# Nanobody edits against a REP-associated tyrosine transposase

The target was a REP-associated tyrosine transposase from Gammaproteobacteria: MSRYRRAHVPGATYFFTVNLLNRRSDLLVRHVDLLRETVRATRSRHPFHIDAWVVLPDHMHCVWTLPDGNADFALRWKVIKFAFARRLPKTEILTATQRSRGERGIWQRRYWEHLIQDELDYRHHVDYVHRKYAIHEHHLLTAGCFV

Starting nanobody, numbered sequentially along the chain: QVQLQESGGGLVQAGGSLTLSCAVSGLTSSVNALGWFRQAPGKEREFVAAIDTISSSTYYTDSVKGRFTISRDNAKNTVFLQMNSLKPEDTAVYYCAAFTGGTSSFDIGVDGVDYWGQGTQVTVSS

The two are predicted to dock like this:
Amino acid sequence: MSRYRRAHVPGATYFFTVNLLNRRSDLLVRHVDLLRETVRATRSRHPFHIDAWVVLPDHMHCVWTLPDGNADFALRWKVIKFAFARRLPKTEILTATQRSRGERGIWQRRYWEHLIQDELDYRHHVDYVHRKYAIHEHHLLTAGCFV
Amino acid sequence: QVQLQESGGGLVQAGGSLTLSCAVSGLTSSVNALGWFRQAPGKEREFVAAIDTISSSTYYTDSVKGRFTISRDNAKNTVFLQMNSLKPEDTAVYYCAAFTGGTSSFDIGVDGVDYWGQGTQVTVSS
């Protein structure tokens, strides 16, 4: 059975790149376990399938498949970003701006979103995520996906 | 840091052609697209064309569709804009741009661009 046929399961599939505000930080890898917990908690309330996800020091790339009839990836990112930023140790909140702005002191406001168009596009993006993991030995976030 | 250096601008007669180049250095995986914007005198900077760094899909504003072609040489980290059938209304400063945020639909203005080149002038005489 073709793996690509399963990627066309109901709901849209998206590729994202999401950045920290501080592009010289390694905050995401230092707190990757908090990030994993935050993602799991978000998926419990707002389901989505993780097709691939790599965490680099200052940004991350992922491919998600949303439930049929639901395209609200913005809500899911809002919940993830907020929960992560709120739960960071106080030792990571170094400026008055970070304290007063919450998640906006941690995350770049805009993220990249790309609607996966077809099987080839899906393969390109999933392979890209896996290549970043293989080259940089960064963490994968999966709910049962192994690389 | 991502650095963008444009070249290839100049004066050209209406109906003519030009190729713009953008040399890209310091590219990181947080950059998802590269492209071109332009700014005519007294106008706001507007989207022209972009290329996705992963899939190589291309996107164009309606007024250049069929006349302009964006392409990329990955080996040399260079982005090109081939401009054919030039019109006086194409007269502008053309800027190379790198996107870390936005959407592949490229209906977003300048807000998705994190890195700009210095610009190159294109003047199309009638």

The structures and binding effects described here, however plausible, were computed and not measured.

1. Ser30Thr/Phe99Leu/Gly101Pro ranked worse than the starting nanobody, which remained the reference. In the binder's CDR1 loop, Ser30 had hydrogen-bonded to target Arg23 and rested against His59; threonine touched both but lacked the bond. In CDR3, Leu99 lost the phenylalanine's faint contact with target Trp112, while Pro101 settled against target Tyr111, which glycine had only grazed. New contacts elsewhere, including a salt bridge from binder Asp107 to target Arg3, did not compensate.

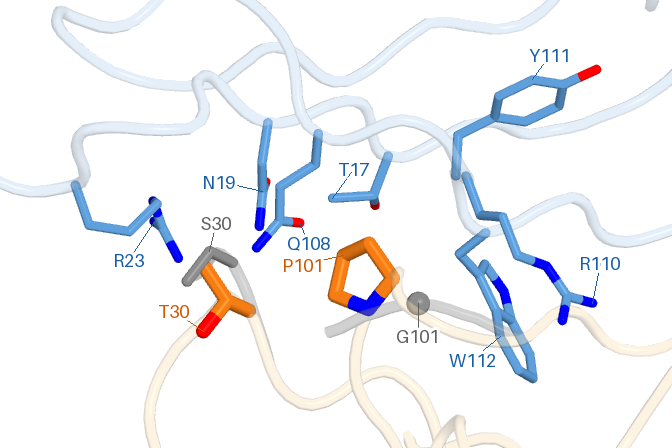
Gly101Pro and Ser30Thr, with old side chains in gray, new ones in orange and target residues, including Arg23, Tyr111 and Trp112, in blue. The close-ups each come from a single predicted structure, whose polar contacts are dashed; a bond that most other predictions lack is treated as absent in the text.

2. Ile54Asn/Asp114Gln made predicted binding far weaker. Binder Ile54, in CDR2, had nestled among the rings of target Phe15, His125 and Tyr128, whereas Asp114 in CDR3 had only brushed target Gln108. The variant could not be placed reliably on the target. Putting a polar amide in an aromatic patch seemed the likelier cause, although the edits were not separated.

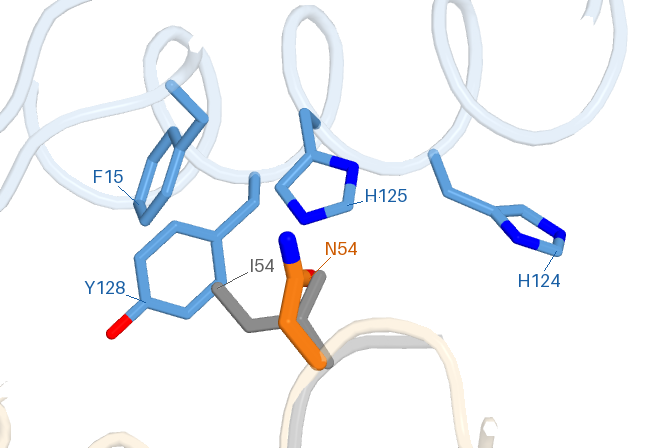
Ile54Asn, overlaid on the reference pose, with target Phe15, His125 and Tyr128.

3. The predicted effect of Ser30Ala/Gly101Leu was negative, and the binding mode became uncertain. Alanine removed the hydroxyl that had bonded to target Arg23. Leucine added bulk where binder Gly101 had skimmed target Arg110, Tyr111 and Trp112. Like proline before it, leucine may have restricted a bend that glycine made easily.

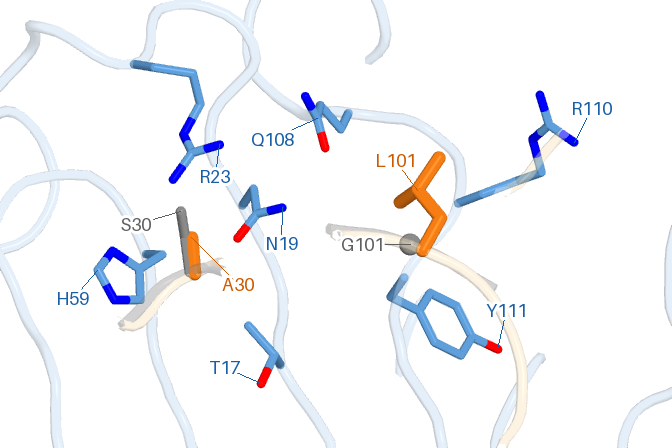
Gly101Leu and Ser30Ala with target Arg23, His59, Arg110 and Tyr111.

4. Thr103Ser/Ile108Tyr/Gly112Asp ranked better and became the reference, carrying all three CDR3 edits forward. Binder Ser103 hydrogen-bonded to target Glu113, which threonine had scarcely reached. Binder Tyr108 lay against target Trp112, where isoleucine had found no lasting partner, and binder Asp112 turned a glancing contact with target Arg110 into a salt bridge. Hydrogen bonding, aromatic packing and charge pairing could each have helped. The bond from binder Ser30 to target Arg23 disappeared, suggesting that it was dispensable.

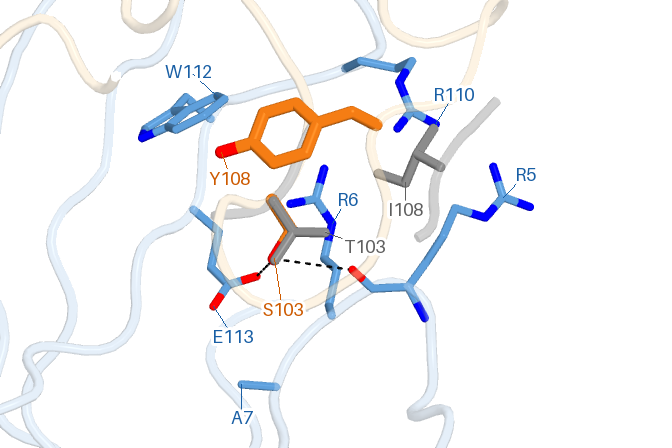
Thr103Ser and Ile108Tyr with target Arg6, Arg110, Trp112 and Glu113.

5. Asn32Tyr/Asp52His/Thr100Leu ranked far worse than the new reference and gave no dependable pose. Binder Asn32, in CDR1, had hydrogen-bonded to target Thr17 and sat against Trp112, a space perhaps too tight for tyrosine. Leucine could not reproduce the side-chain hydrogen bonds from Thr100 in CDR3 to target Arg23 and Gln108. Asp52 in CDR2 had made only marginal contact.

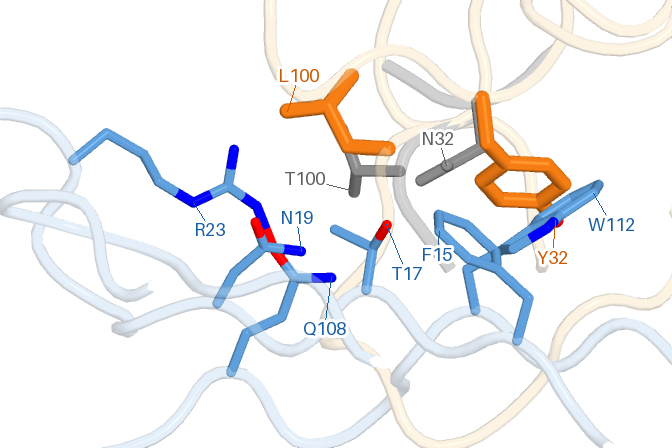
Thr100Leu and Asn32Tyr, overlaid on the reference pose, with target Thr17, Arg23, Gln108 and Trp112.

6. With Ser30Leu/Asn32Asp/Asp52Ser, predicted binding was much weaker, and no clear complex emerged. Leucine enlarged a small binder residue lying against target His59. Aspartate kept the shape of binder Asn32 but exchanged its hydrogen-bond donor for a charge, which may have been costly beside target Thr17 and Trp112.

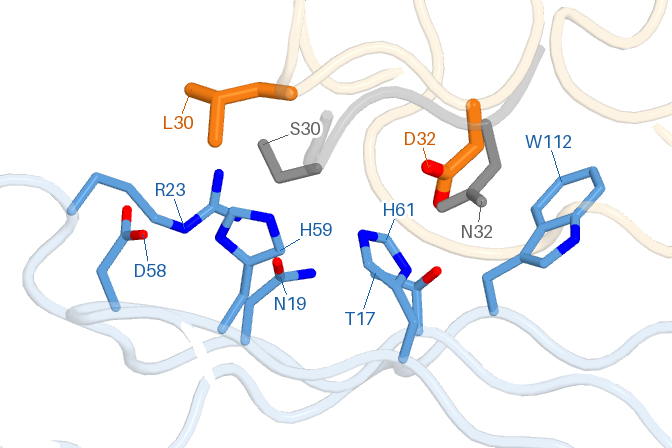
Asn32Asp and Ser30Leu, overlaid on the reference pose, with target Thr17, His59 and Trp112.

7. Asn32Gln/Gly102Ala had a large negative predicted effect, leaving the pose unresolved. Binder Gly102 had paired backbone to backbone with target Tyr111 and Glu113 and also bonded to Arg6. Even a methyl group might have disturbed so close an approach, while the longer glutamine might have overshot target Thr17.

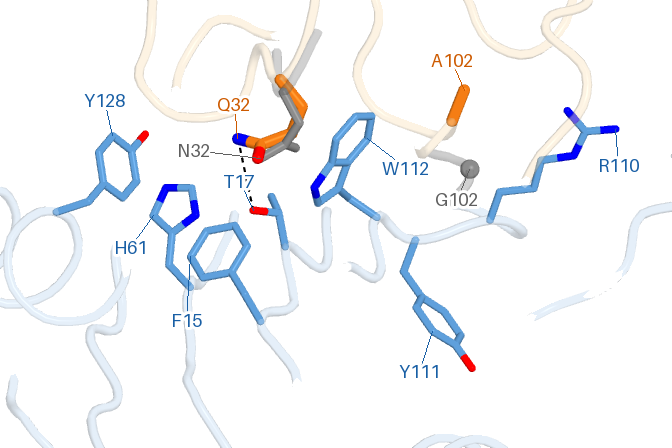
Asn32Gln and Gly102Ala with target Thr17, Tyr111 and Trp112.

8. Ser30Leu/Ser104Gly ranked far worse, with no trustworthy placement. Ser104 in CDR3 had touched target Trp112, hydrogen-bonded to His114 and paired its backbone with that of Glu113. Glycine removed the hydroxyl and probably loosened this segment, although crowding of target His59 by the leucine was also possible.

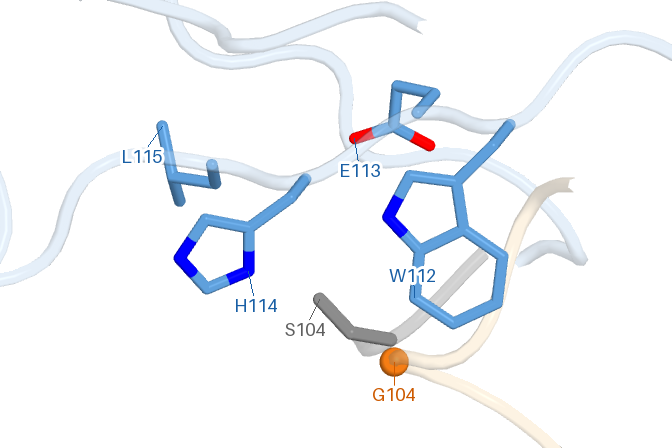
Ser104Gly, overlaid on the reference pose, with target Trp112, Glu113 and His114.

9. Ala33Ile/Ser104Asp sharply weakened predicted binding, and the pose was indeterminate. The methyl of Ala33 in CDR1 had met target Trp112, possibly leaving no room for a branched chain. Aspartate at binder position 104 put a negative charge near target Glu113, where repulsion could have opposed the backbone pairing.

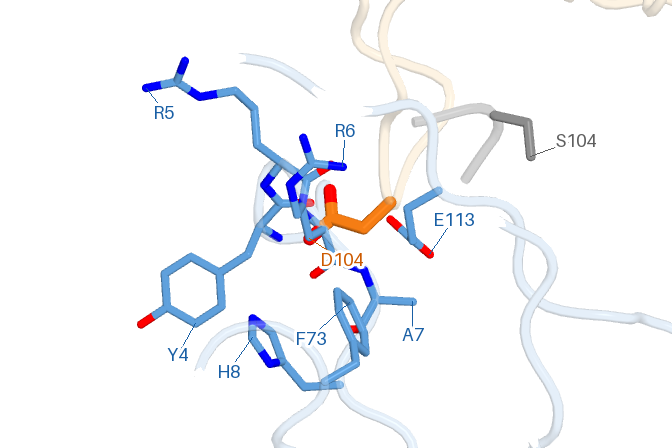
Ser104Asp, overlaid on the reference pose, with target Arg5, Arg6, Ala7 and Glu113.

10. For Ile54Phe/Thr100Phe, the predicted effect was strongly negative, without a convincing complex. Although hydrophobic, phenylalanine may have been too large to replace binder Ile54 against target Phe15, His124, His125 and Tyr128. At binder position 100, it offered no hydroxyl to target Arg23 or Gln108.

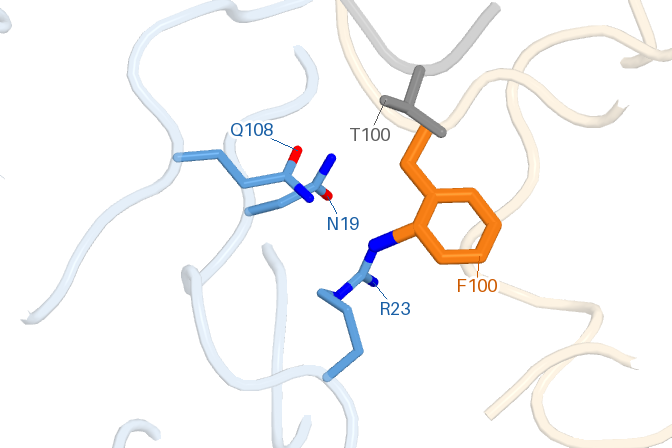
Thr100Phe with target Asn19, Arg23 and Gln108.

11. Thr100Ser/Ser103Thr ranked far worse. Binder Ser100 kept a backbone bond to target Asn19 but lost the bonds to Arg23 and Gln108. The restored binder Thr103 leaned on target Trp112 and took over backbone pairing with target Glu113 from binder Gly102 and Ser104; the latter also lost its bond to target His114. This shift in pairing may have outweighed bonds gained elsewhere. Threonine did not always force it, however, since the starting nanobody had carried Thr103 without the shift.

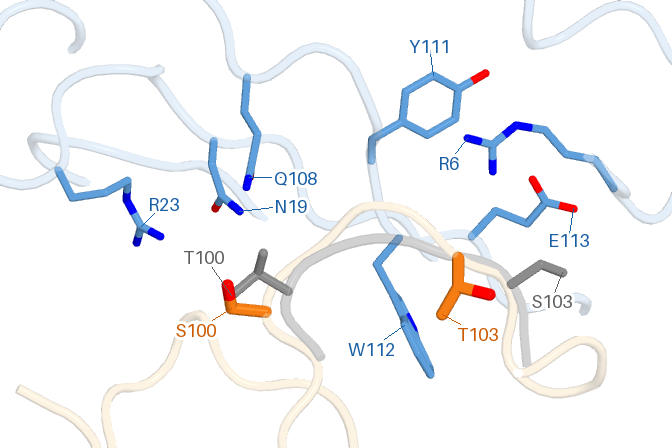
Thr100Ser and Ser103Thr with target Asn19, Gln108, Trp112 and Glu113.

12. Ser29Gly/Asn32Gln left predicted binding far weaker and the geometry in doubt. Ser29 in CDR1 had hydrogen-bonded to target His59, bonded through its backbone to His61 and touched Lys132. Glycine stripped away its side chain, but glutamine had also appeared in design 7, so either edit could have been responsible.

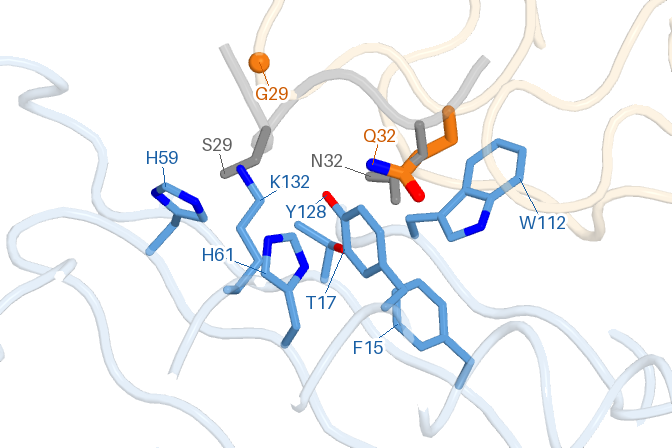
Asn32Gln and Ser29Gly with target Thr17, His59, His61 and Lys132.

13. Ser104Tyr/Ser105Asn/Asp107Trp ranked much worse and could not be positioned with confidence. Binder Ser105 had only skirted target Ala7, Glu113 and Leu115, and binder Asp107 had grazed target Arg5. The more evident risk was a bulky ring replacing the closely fitted serine beside target Trp112 and His114.

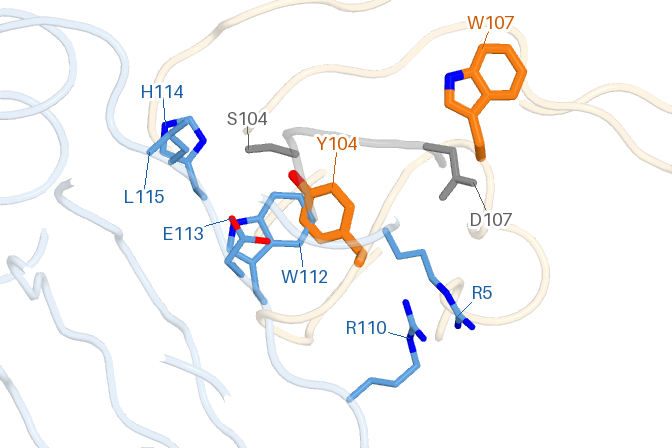
Ser104Tyr and Asp107Trp, overlaid on the reference pose, with target Arg5, Trp112 and His114.

14. The predicted effect of Asn32Asp/Ile54Val/Ser105Asp was large and negative, with no settled binding mode. The binder lost its amide at target Thr17, shortened its hydrophobic contact with target Phe15 and Tyr128, and gained an acid near target Glu113. Any of these could have contributed.

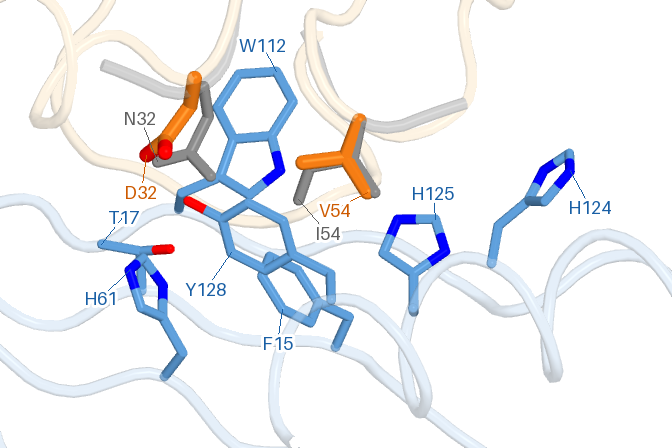
Ile54Val and Asn32Asp, overlaid on the reference pose, with target Phe15, Thr17 and Tyr128.

15. Ile54Val/Asp111Pro gave far weaker predicted binding and no reliable structure for the complex. Valine, one carbon smaller than isoleucine, may have underfilled the target's aromatic patch. Binder Asp111 had hardly touched target Arg110, so its contacts explained little, but proline could have distorted CDR3.

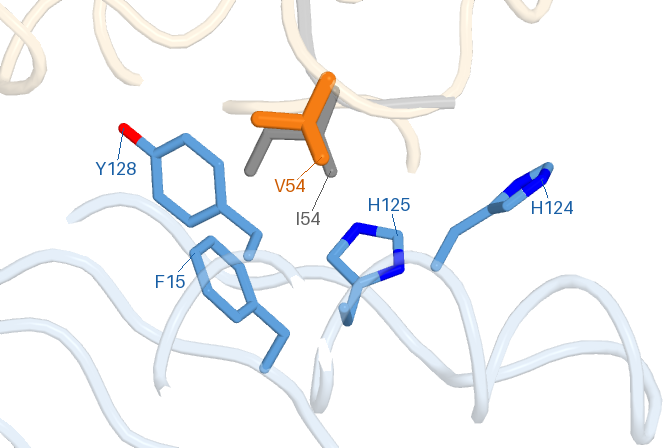
Ile54Val, overlaid on the reference pose, with target Phe15, His124, His125 and Tyr128.

16. Asn32Phe/Gly102Met/Asp107Arg ranked far worse, its placement uncertain. Phenylalanine could not replace the amide's bond to target Thr17, and methionine probably obstructed backbone pairing with target Tyr111 and Glu113. The charge reversal at binder position 107 may also have repelled target Arg5.

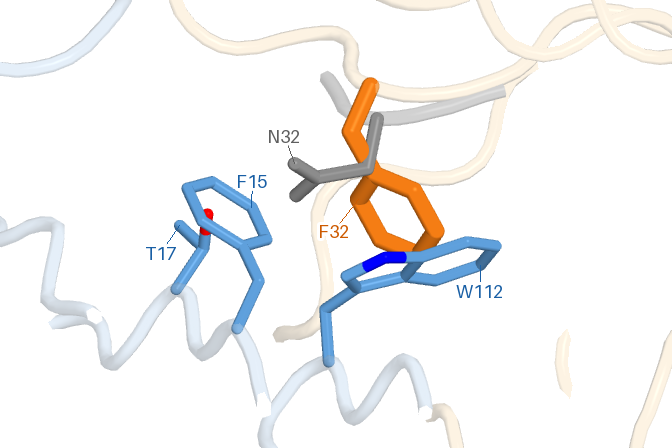
Asn32Phe, overlaid on the reference pose, with target Phe15, Thr17 and Trp112.

17. Thr100Ser/Ser105Arg made predicted binding stronger, and both edits were kept. Binder Arg105 reached target Gln117, lying against it and forming a hydrogen bond, whereas the short serine had made only fleeting contacts. Nearby, binder Asp107 gained bonds to the backbone of target Tyr4 and Arg5. Binder Ser100 retained bonds to target Asn19 and Gln108 but not Arg23. Because Thr100Ser had also appeared in the much poorer design 11, arginine seemed the likelier contributor, though neither edit was tested alone.

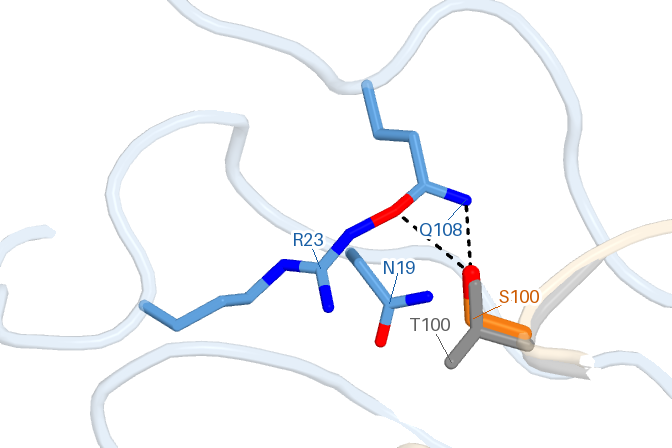
Thr100Ser with target Asn19, Arg23 and Gln108.

Design 17 was the best overall, ranking far better than the start, with a confidently predicted interface. It carried Thr100Ser/Thr103Ser/Ser105Arg/Ile108Tyr/Gly112Asp: QVQLQESGGGLVQAGGSLTLSCAVSGLTSSVNALGWFRQAPGKEREFVAAIDTISSSTYYTDSVKGRFTISRDNAKNTVFLQMNSLKPEDTAVYYCAAFSGGSSRFDYGVDDVDYWGQGTQVTVSS

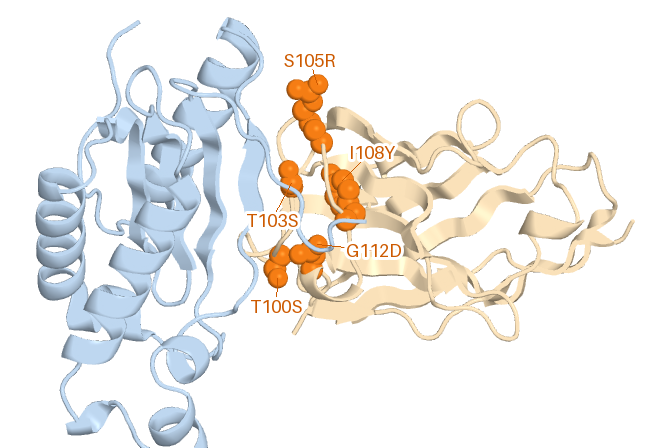
The whole final complex, with the target pale blue, the binder pale orange and side chains that differ from the start as orange spheres.

The predictions favored a binder whose CDR3 backbone paired with target Tyr111 and Glu113, using small residues: glycine at 101 and 102, and serine at 103 and 104. Around that segment, they favored binder Asn32 at target Thr17, binder Ala33 and Tyr108 against target Trp112, and binder Ile54 among target Phe15, His125 and Tyr128. Small hydroxyl side chains suited binder positions 29 and 100, facing target His59 and Gln108 respectively, and the long binder Arg105 suited target Gln117. Acids complemented the target's arginines: in the final model, binder Asp107 and Asp112 paired with target Arg110, binder Asp111 with target Arg109, and binder Asp114 with target Arg23.

Since edits always came in groups, these preferences were inferences. Within that limit, the predictions argued against replacing binder Asn32, Ile54 or Ser104, even with similar residues, against enlarging Gly101 or Gly102, and against bulky hydrophobic residues at 100 or acids at 104 and 105.